# Reading a nanobody interface with a YopX protein

The starting design is a nanobody modelled with all three CDR loops and part of its framework against the target, a YopX protein domain-containing protein.

Target sequence: MIKFRAWNKENESYLYDVQDTYDTNESCFGDFLLDNERYAVEQFTGLTDVNGKDIYEGDIVQYSDQFYEHSMGGVTDLETEYIGIVIKSNWSLGILINRISHTDAHINHYNAKEFVPFCEFDDPESDVLLKGNVHENPELLEEG

Starting design: EVQLVESGGGLVQAGGSLRLSCVASGITNGLNYMAWYRQPPGNERDWVATIALDVTLYADSVKGRFTVSRDNAKNTLYLQMNSLEPEDTATYYCWDYQNSIWGQGTLVTVSS

Predicted structure:
């Protein structure tokens, strides 16, 4: 499904489904795309988070990476939690890793500031939790 | 095709300031997801700062001293570097996450 939202920088609020915007008087979807001083247009990823919430470009998400580590003592169930921003890179949507927020592992699959496209995840809708977005919740990206 | 060209590097004394520019050509939808990296002599490339939509992020070593910004009308990414230290000596590169392309780099030398 192709759909978009627009952050209105003047009103500090979102407008959803702006691809359907039609105003026989003055406005259409193109007006959102062309007015970069007023709007930031963000694409739906096609995915929902673990709670069924739509994930858009510009969202801040937590990704939980669970895996097993084999040793002489057996198999250890490990988890690494990442915080990142959903961005578009080479026409692929994915997560720009901001930081590791928790890890049990010695070696993690991803590093901070790495871009990981959603197609590299086996089941992203089971492991991604929507935390907020870059406009309303920028503090989530600070290491505080 | 996207090309990134950095400029503004040079020799500066510790405590000084420089502003780097990264001019993009062939950009398809503005400079939404950009970063600055640096490569100290004989070392690997280290992340410095990222600008993603309206959010700016900084490495701990530069936080409070460096500011990333952009001017979409000029297709230019900036890095304002204040309170420079000799440890900031490096070749600085801009990076475009959206197109996965590096600039050529601009050398910054901070003398003590």
């Amino acid at each position: 499904m192709i759909k978009f939202r627009a952050w209105n920088k003047e009103n500090e609020s979102y407008l959803y489904d702006v691809q359907d915007t039609y105003d026989t008087n003055e406005s259409c979807f193109g007006d959102f795309l062309l007015d970069n001083e007023r709007y930031a247009v963000e694409q739906f990823t096609g995915l929902t988070d673990v709670n069924g919430k739509d994930i858009y470009e510009g969202d801040i998400v937590q990704y939980s990476d669970q895996f097993y580590e084999h040793s002489m003592g057996g198999v250890t169930d490990l988890e690494t939690e990442y915080i990142g921003i959903v961005i578009k890179s080479n026409w692929s949507l994915g997560i720009l890793i901001n930081r590791i927020s928790h890890t049990d592992a010695h070696i993690n699959h991803y590093n901070a500031k790495e871009f990981v496209p959603f197609c590299e995840f086996d089941d992203p809708e089971s492991d991604v939790l929507l935390k907020g977005n870059v406009h309303e919740n920028p503090e989530l990206l600070e290491e505080g | 095709e996207v090309q990134l060209v950095e400029s503004g590097g040079g020799l500066v004394q510790a405590g000084g300031s420089l502003r780097l520019s990264c001019v993009a050509s062939g950009i398809t939808n503005g400079l939404n997801y950009m970063a600055w990296y640096r490569q100290p002599p004989g070392n690997e490339r280290d992340w410095v700062a990222t600008i993603a939509l309206d959010v700016t992020l900084y490495a701990d070593s530069v936080k409070g001293r460096f500011t990333v910004s952009r001017d979409n009308a000029k297709n230019t990414l900036y890095l304002q570097m204040n309170s420079l230290e000799p440890e900031d000596t490096a070749t600085y590169y801009c990076w475009d996450y959206q197109n996965s392309i590096w600039g050529q780099g601009t050398l910054v030398t901070v003398s003590s």

Numbering runs sequentially along each chain, without an antibody scheme. The binder's Tyr33, in CDR1, meets target Glu57 and Ile87. CDR2 lies along target Val134, His135 and Leu141, while CDR3 covers target Ile87 and Leu96 and hydrogen-bonds to Ser89 and Asn90. Every structure and every effect on binding described here is computed, not measured.

## The CDR3 backbone and CDR2

What follows from p.Val55Arg/p.Gln98Leu, when the binder's Val55 in CDR2 rests on target Val134 and Leu141, and its Gln98 in CDR3 pairs backbones with target Asn90?

Prediction: The pair is strongly disfavored by the calculation. No reliable placement emerges, though a charged arginine plausibly suits this hydrophobic patch poorly.

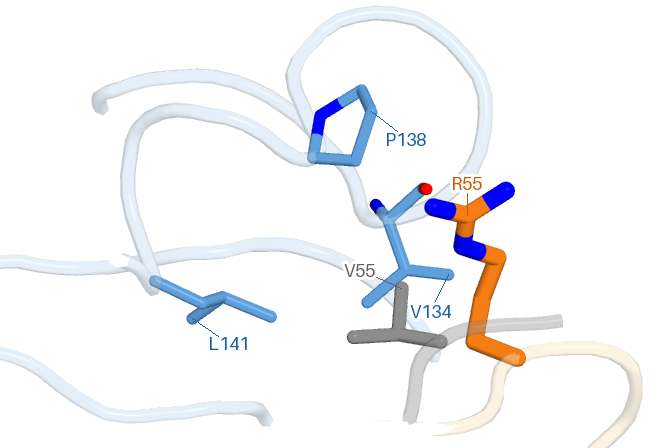
The p.Val55Arg edit, old side chain gray and new orange, with target Val134, Pro138 and Leu141 in blue. These views use one predicted model apiece and draw its polar contacts as dashes; only those that persist from model to model count as bonds in the text.

How does p.Val55Ile/p.Gln98Ile fare at the same two contacts?

Prediction: It too is strongly disfavored, and the complex is uncertain. Isoleucine adds little to valine but replaces a polar glutamine with a branched hydrocarbon, so position 98 is the likelier cause.

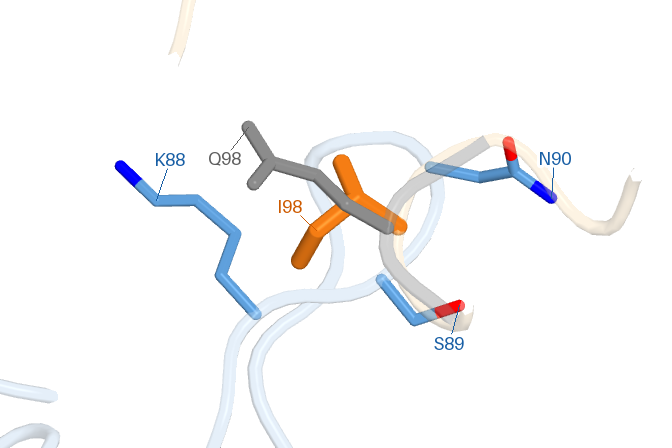
The p.Gln98Ile edit, overlaid on the earlier pose, with target Lys88, Ser89 and Asn90.

What does p.Gln98Leu do alone, at the backbone bond to target Asn90?

Prediction: The calculation disfavors it and gives no dependable contacts. Leucine can offer the same backbone bond, which suggests that the side chain matters too, perhaps through its polarity.

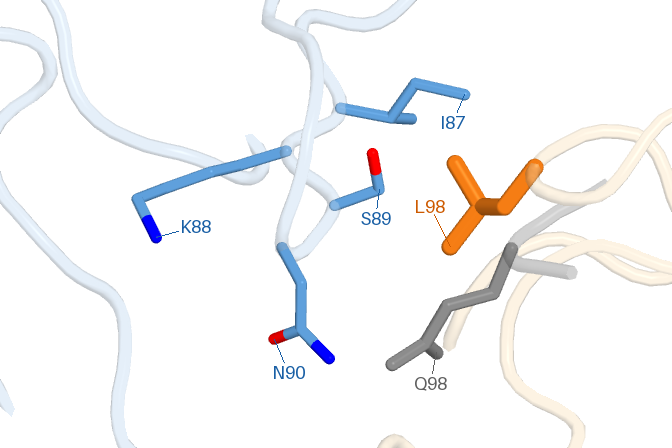
The p.Gln98Leu edit beside target Ile87 through Asn90.

And p.Ala52Tyr/p.Gln98His, which replaces that glutamine along with a CDR2 alanine that grazes target Ile85?

Prediction: This step is disfavored, with the binder's position unresolved. Tyrosine may be too large for the alanine's space, but its effect cannot be separated from histidine's.

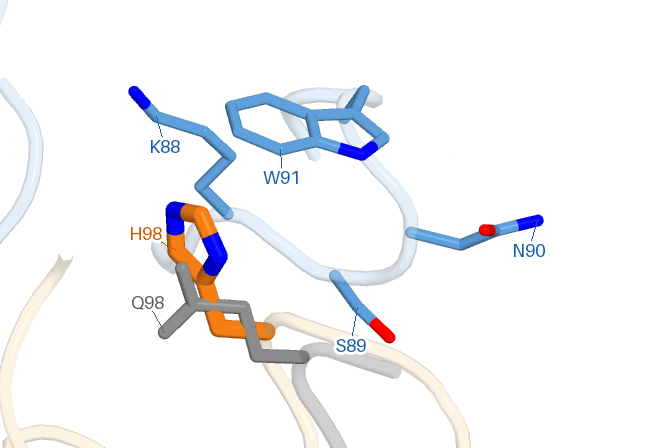
The p.Gln98His edit beside target Lys88 through Trp91.

## The tyrosines around target Ile87

What comes of p.Tyr33Arg/p.Tyr97Thr, given that Tyr33 hydrogen-bonds to target Glu57, CDR3's Tyr97 touches target Leu96, and both lean on target Ile87?

Prediction: The calculation strongly disfavors the pair and cannot place it reliably. Arginine could in principle pair with glutamate, but removing both rings probably strips away hydrophobic packing.

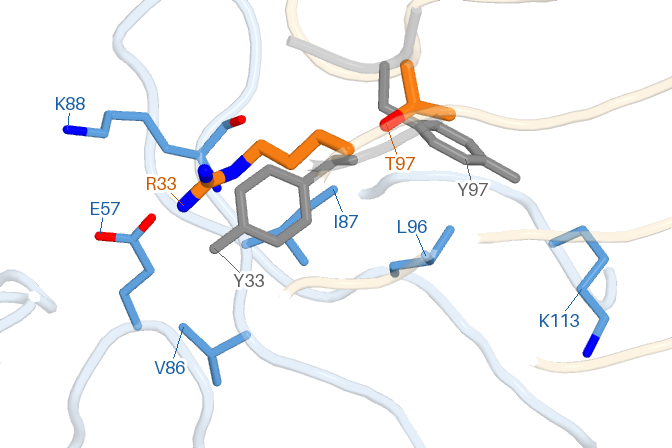
The p.Tyr33Arg/p.Tyr97Thr edits, overlaid on the earlier pose, with target Glu57, Ile87 and Leu96.

What about p.Tyr33Arg/p.Gln98Tyr/p.Ser100His, changing the same CDR1 tyrosine and two CDR3 residues that hydrogen-bond to target Asn90?

Prediction: The combination is disfavored, and there is no trustworthy structure to explain why. The starting design remains the best design so far.

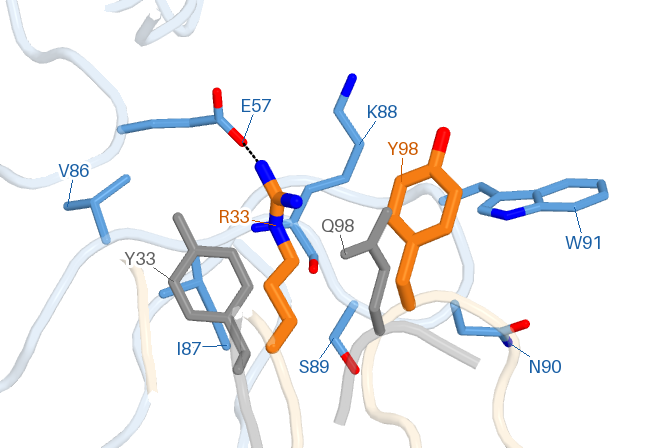
The p.Tyr33Arg/p.Gln98Tyr edits with target Glu57 and Val86 through Trp91.

## CDR2 and its neighboring loops

How does p.Leu53Phe affect CDR2, where the leucine touches target Val134?

Prediction: It is favored by the calculation and carried forward. Phe53 keeps that contact and reaches target Ala40, Glu42, Gly58 and His135, so the broad ring probably fills space that leucine leaves open. Nearby, binder Val55 gains target Pro138, while binder Asp54 stops packing against target His135.

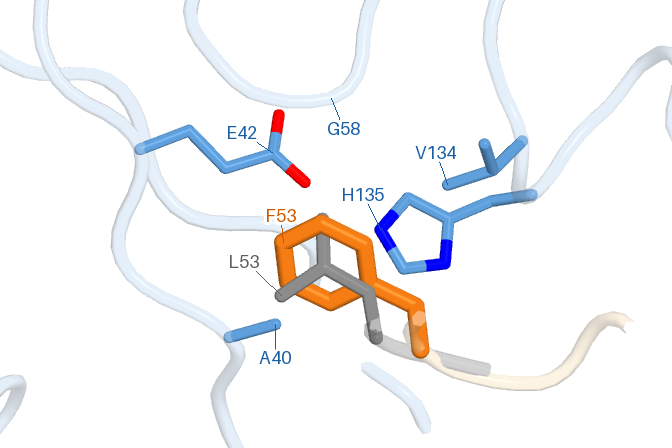
The p.Leu53Phe edit among target Ala40, Glu42, Gly58, Val134 and His135.

What happens with p.Gly30Asn/p.Leu57Ile, when Gly30 in CDR1 brushes target Asn36 and Leu57 in CDR2 lies against target Leu141?

Prediction: The calculation is essentially indifferent, and neither edit is kept. Asn30 finds no steady partner, while Ile57 preserves the hydrophobic contact, as might be expected of leucine's isomer.

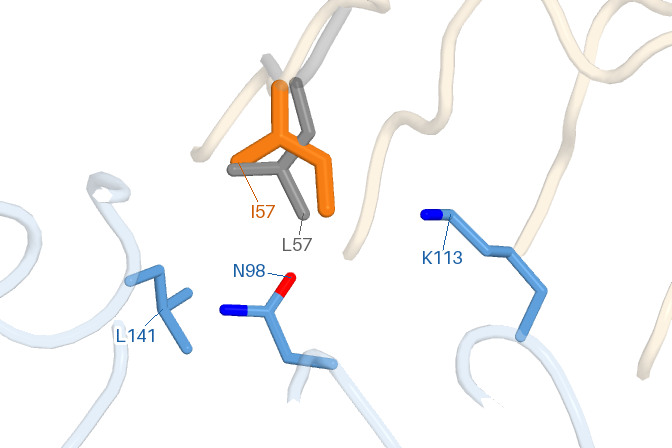
The p.Leu57Ile edit with target Asn98, Lys113 and Leu141.

And p.Leu57Asp/p.Tyr97Ile, replacing that leucine and the tyrosine over target Ile87 and Leu96?

Prediction: This pair is strongly disfavored and yields no credible pose. A charge beside target Leu141, the loss of the ring, or both could be responsible.

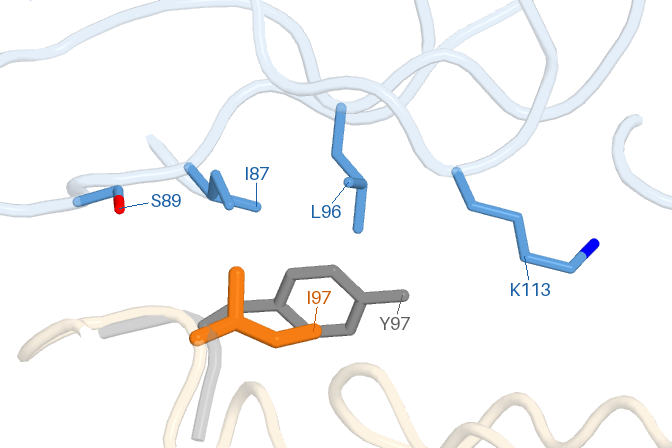
The p.Tyr97Ile edit with target Ile87, Ser89, Leu96 and Lys113.

Where does p.Tyr33Phe/p.Val55Ile/p.Asn99Ser lead, with Tyr33 bonded to target Glu57, Val55 on target Val134, Pro138 and Leu141, and CDR3's Asn99 skimming target Asn90?

Prediction: The calculation disfavors it. Phe33 retains target Ile87 but loses Glu57, Ile55 keeps valine's partners, and Ser99 has no stable contact. The missing tyrosine hydroxyl is a plausible cause, although CDR3 contacts also rearrange and binder Leu57 leaves target Leu141.

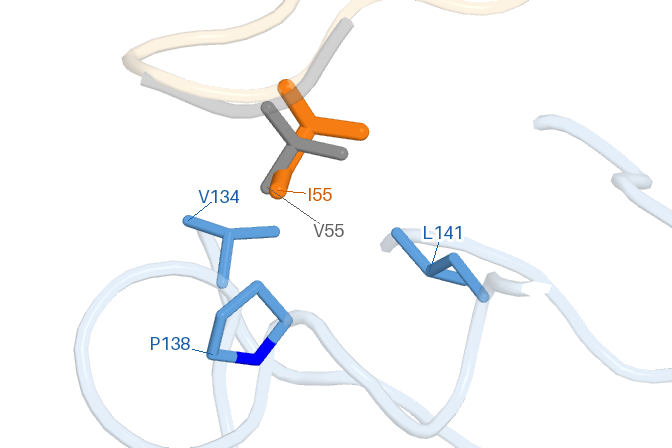
The p.Val55Ile edit with target Val134, Pro138 and Leu141.

## The loop at target Asn90

What does p.Gln98Asp do to the backbone pairing with target Asn90?

Prediction: The outcome is about level, so the edit is set aside. Aspartate keeps the bond, suggesting that a short polar side chain is acceptable here. Binder Leu57 loses its contact with target Leu141.

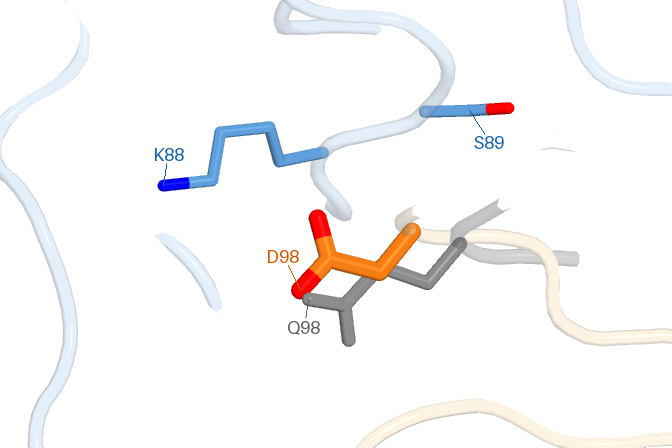
The p.Gln98Asp edit with target Lys88 and Ser89.

How about p.Gly30Phe/p.Asn99Arg/p.Ser100Ala, where the glycine grazes target Asn36, the asparagine grazes target Asn90, and the serine hydrogen-bonds to target Ser89 and Asn90?

Prediction: The step is neither favored nor disfavored, and is not kept. Phe30 has no lasting partner, and Arg99 and Ala100 scarcely reach the target. The serine's hydrogen bonds therefore seem dispensable.

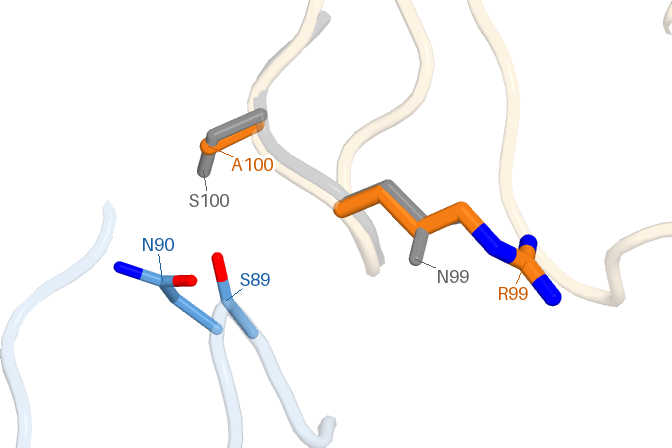
The p.Asn99Arg/p.Ser100Ala edits with target Ser89 and Asn90.

## The surface facing CDR1 and CDR2

What results from p.Tyr33Trp/p.Phe53Asp/p.Val55Met, changing the partner of target Glu57 and two residues seated on target Val134?

Prediction: It is strongly disfavored by the calculation, leaving the contacts unknown. Aspartate removes the ring favored earlier and may repel target Glu42, though the two larger side chains could also interfere.

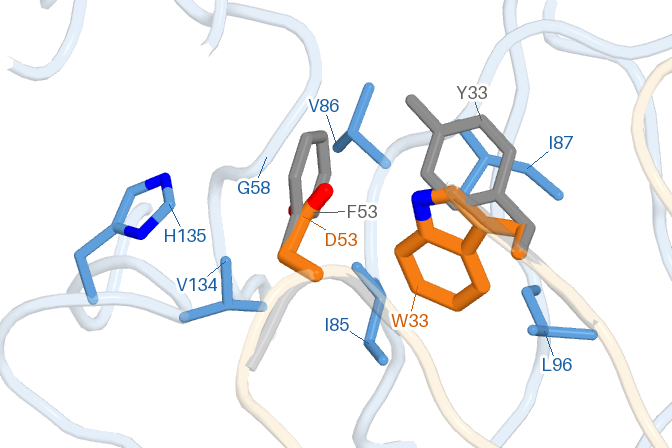
The p.Tyr33Trp/p.Phe53Asp edits, overlaid on the earlier pose, with target Gly58, Ile87, Val134 and His135.

What about p.Gly30Gln/p.Asn99Ser, at the glancing contacts with target Asn36 and Asn90?

Prediction: The calculation favors the pair, and both edits join the best design so far. Gln30 hydrogen-bonds to target Asn36 and to the backbone of target Tyr39 and Val41, whereas Ser99 only brushes the surface. Binder Tyr33 and framework Asn72 gain bonds to the backbone of target Lys88 and Asn36, respectively. Glutamine seems the likelier contributor, with more reach than asparagine and polar groups that phenylalanine lacks, but it is not tested alone.

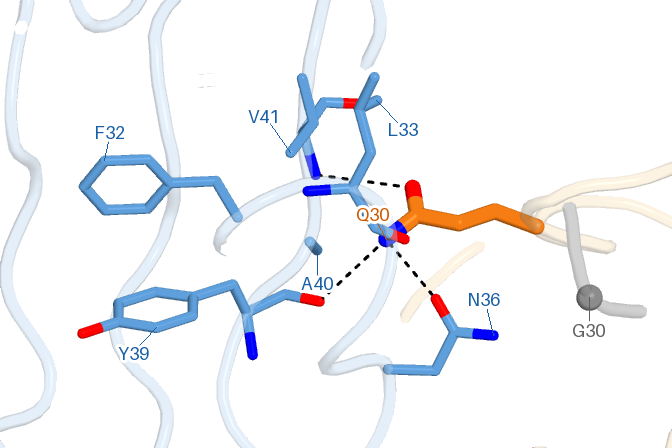
The p.Gly30Gln edit with target Asn36, Tyr39, Ala40 and Val41.

Does p.Asp54Ser alter anything in CDR2, where the aspartate hydrogen-bonds to target His135?

Prediction: The result is roughly unchanged, and the edit is not adopted. Ser54 bonds to the backbone of target Val134 instead, apparently an even trade. Binder Asn72 loses its bond to target Asn36.

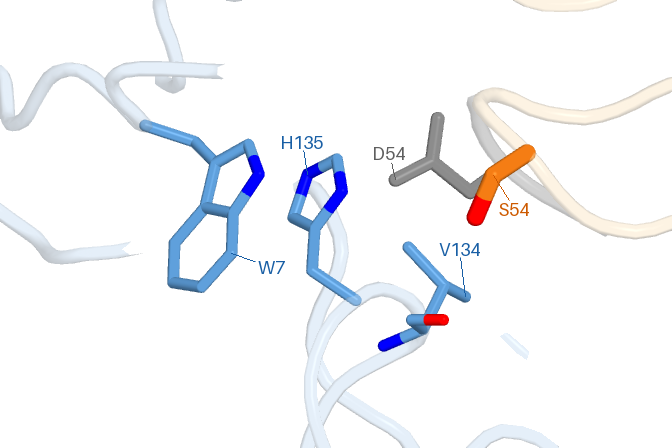
The p.Asp54Ser edit with target Trp7, Val134 and His135.

## CDR3 along target Lys88 to Trp91

How does p.Ser100Pro fare, when the serine now touches target Asn90 and hydrogen-bonds to its backbone?

Prediction: The calculation shows no clear preference, so serine stays. Proline rests against target Asn90 without the bond, and binder Gln30 and Tyr33 lose their bonds to the target backbone. A stiffer loop might offset these losses.

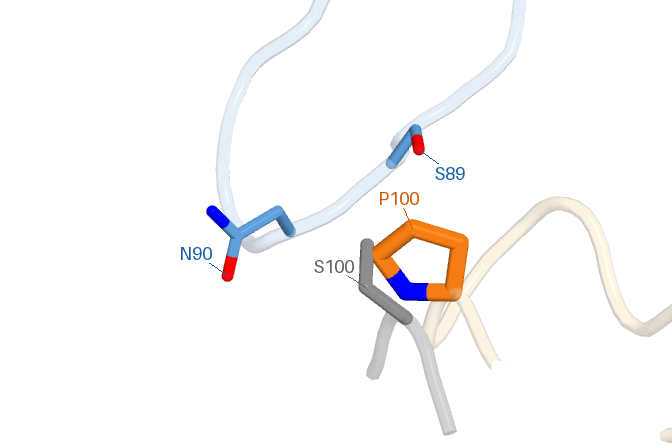
The p.Ser100Pro edit with target Ser89 and Asn90.

What does p.Asp54Ser/p.Gln98Asp/p.Ser100Pro give, combining the previous two edits with replacement of a glutamine that now touches target Lys88 and pairs backbones with target Asn90 and Trp91?

Prediction: Together they are favored by the calculation, and all three are carried forward. Ser54 bonds to the backbone of target Val134, Asp98 pairs backbones with target Asn90, and Pro100 lies against that asparagine, while binder Tyr97 loses its backbone bond to it. Each edit is about neutral alone, with aspartate tested on an earlier design, and the contacts do not explain the joint gain.

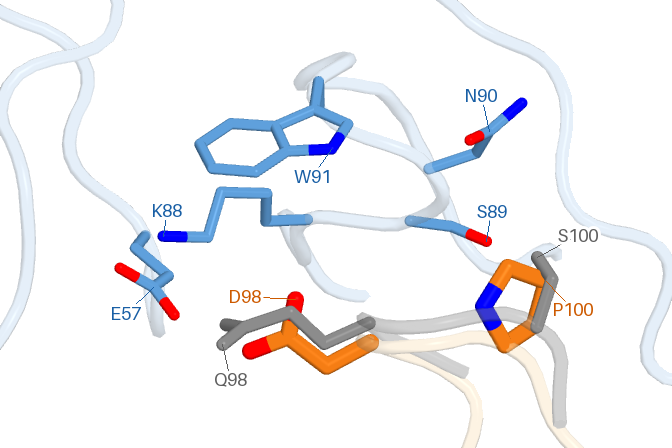
The p.Gln98Asp/p.Ser100Pro edits with target Glu57 and Lys88 through Trp91.

And p.Asp98Leu, at the aspartate whose backbone meets target Asn90?

Prediction: The calculation strongly disfavors it, so aspartate stays. Leu98 keeps the backbone bond and adds contact with target Lys88 and Ser89, while binder Leu57 loses target Asn98. As with the earlier leucine here, a hydrophobic side chain seems ill suited to polar surroundings, even when it touches more of them.

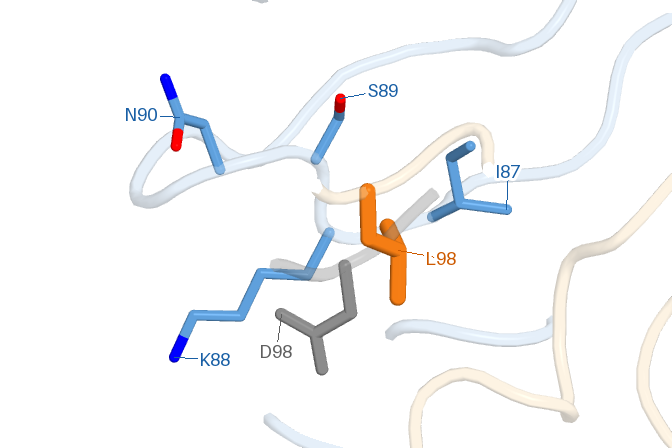
The p.Asp98Leu edit beside target Ile87 through Asn90.

## The whole interface

The best design overall carries p.Gly30Gln/p.Leu53Phe/p.Asp54Ser/p.Gln98Asp/p.Asn99Ser/p.Ser100Pro. The calculation strongly favors it over the start and models its interface with confidence.

Final design: EVQLVESGGGLVQAGGSLRLSCVASGITNQLNYMAWYRQPPGNERDWVATIAFSVTLYADSVKGRFTVSRDNAKNTLYLQMNSLEPEDTATYYCWDYDSPIWGQGTLVTVSS

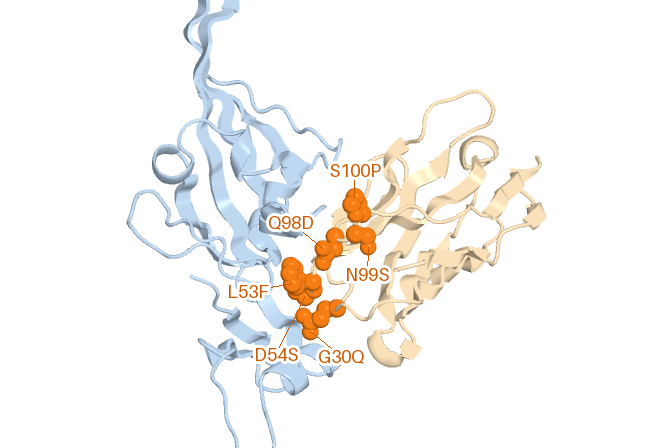
The final complex, target pale blue and binder pale orange, with side chains that differ from the start as orange spheres.

The predictions favor a binder with aromatic anchors: Phe53 between target Ala40 and Val134, Tyr33 bonded to target Glu57, and Tyr97 over target Ile87 and Leu96. Only Phe53 is supported by a single edit, but every step that replaces either tyrosine is disfavored. Aliphatic side chains at binder positions 55 and 57 complete the packing.

Around these anchors they favor polar residues: a glutamine at 30 long enough to reach the target backbone, and Asp98 in combination with Ser54 and Pro100. Positions 99 and 100 tolerate some variety. The predictions argue most clearly against leucine at 98 and, on the weaker evidence of combined edits, against removing the aromatic rings or placing charges at 53, 55 or 57.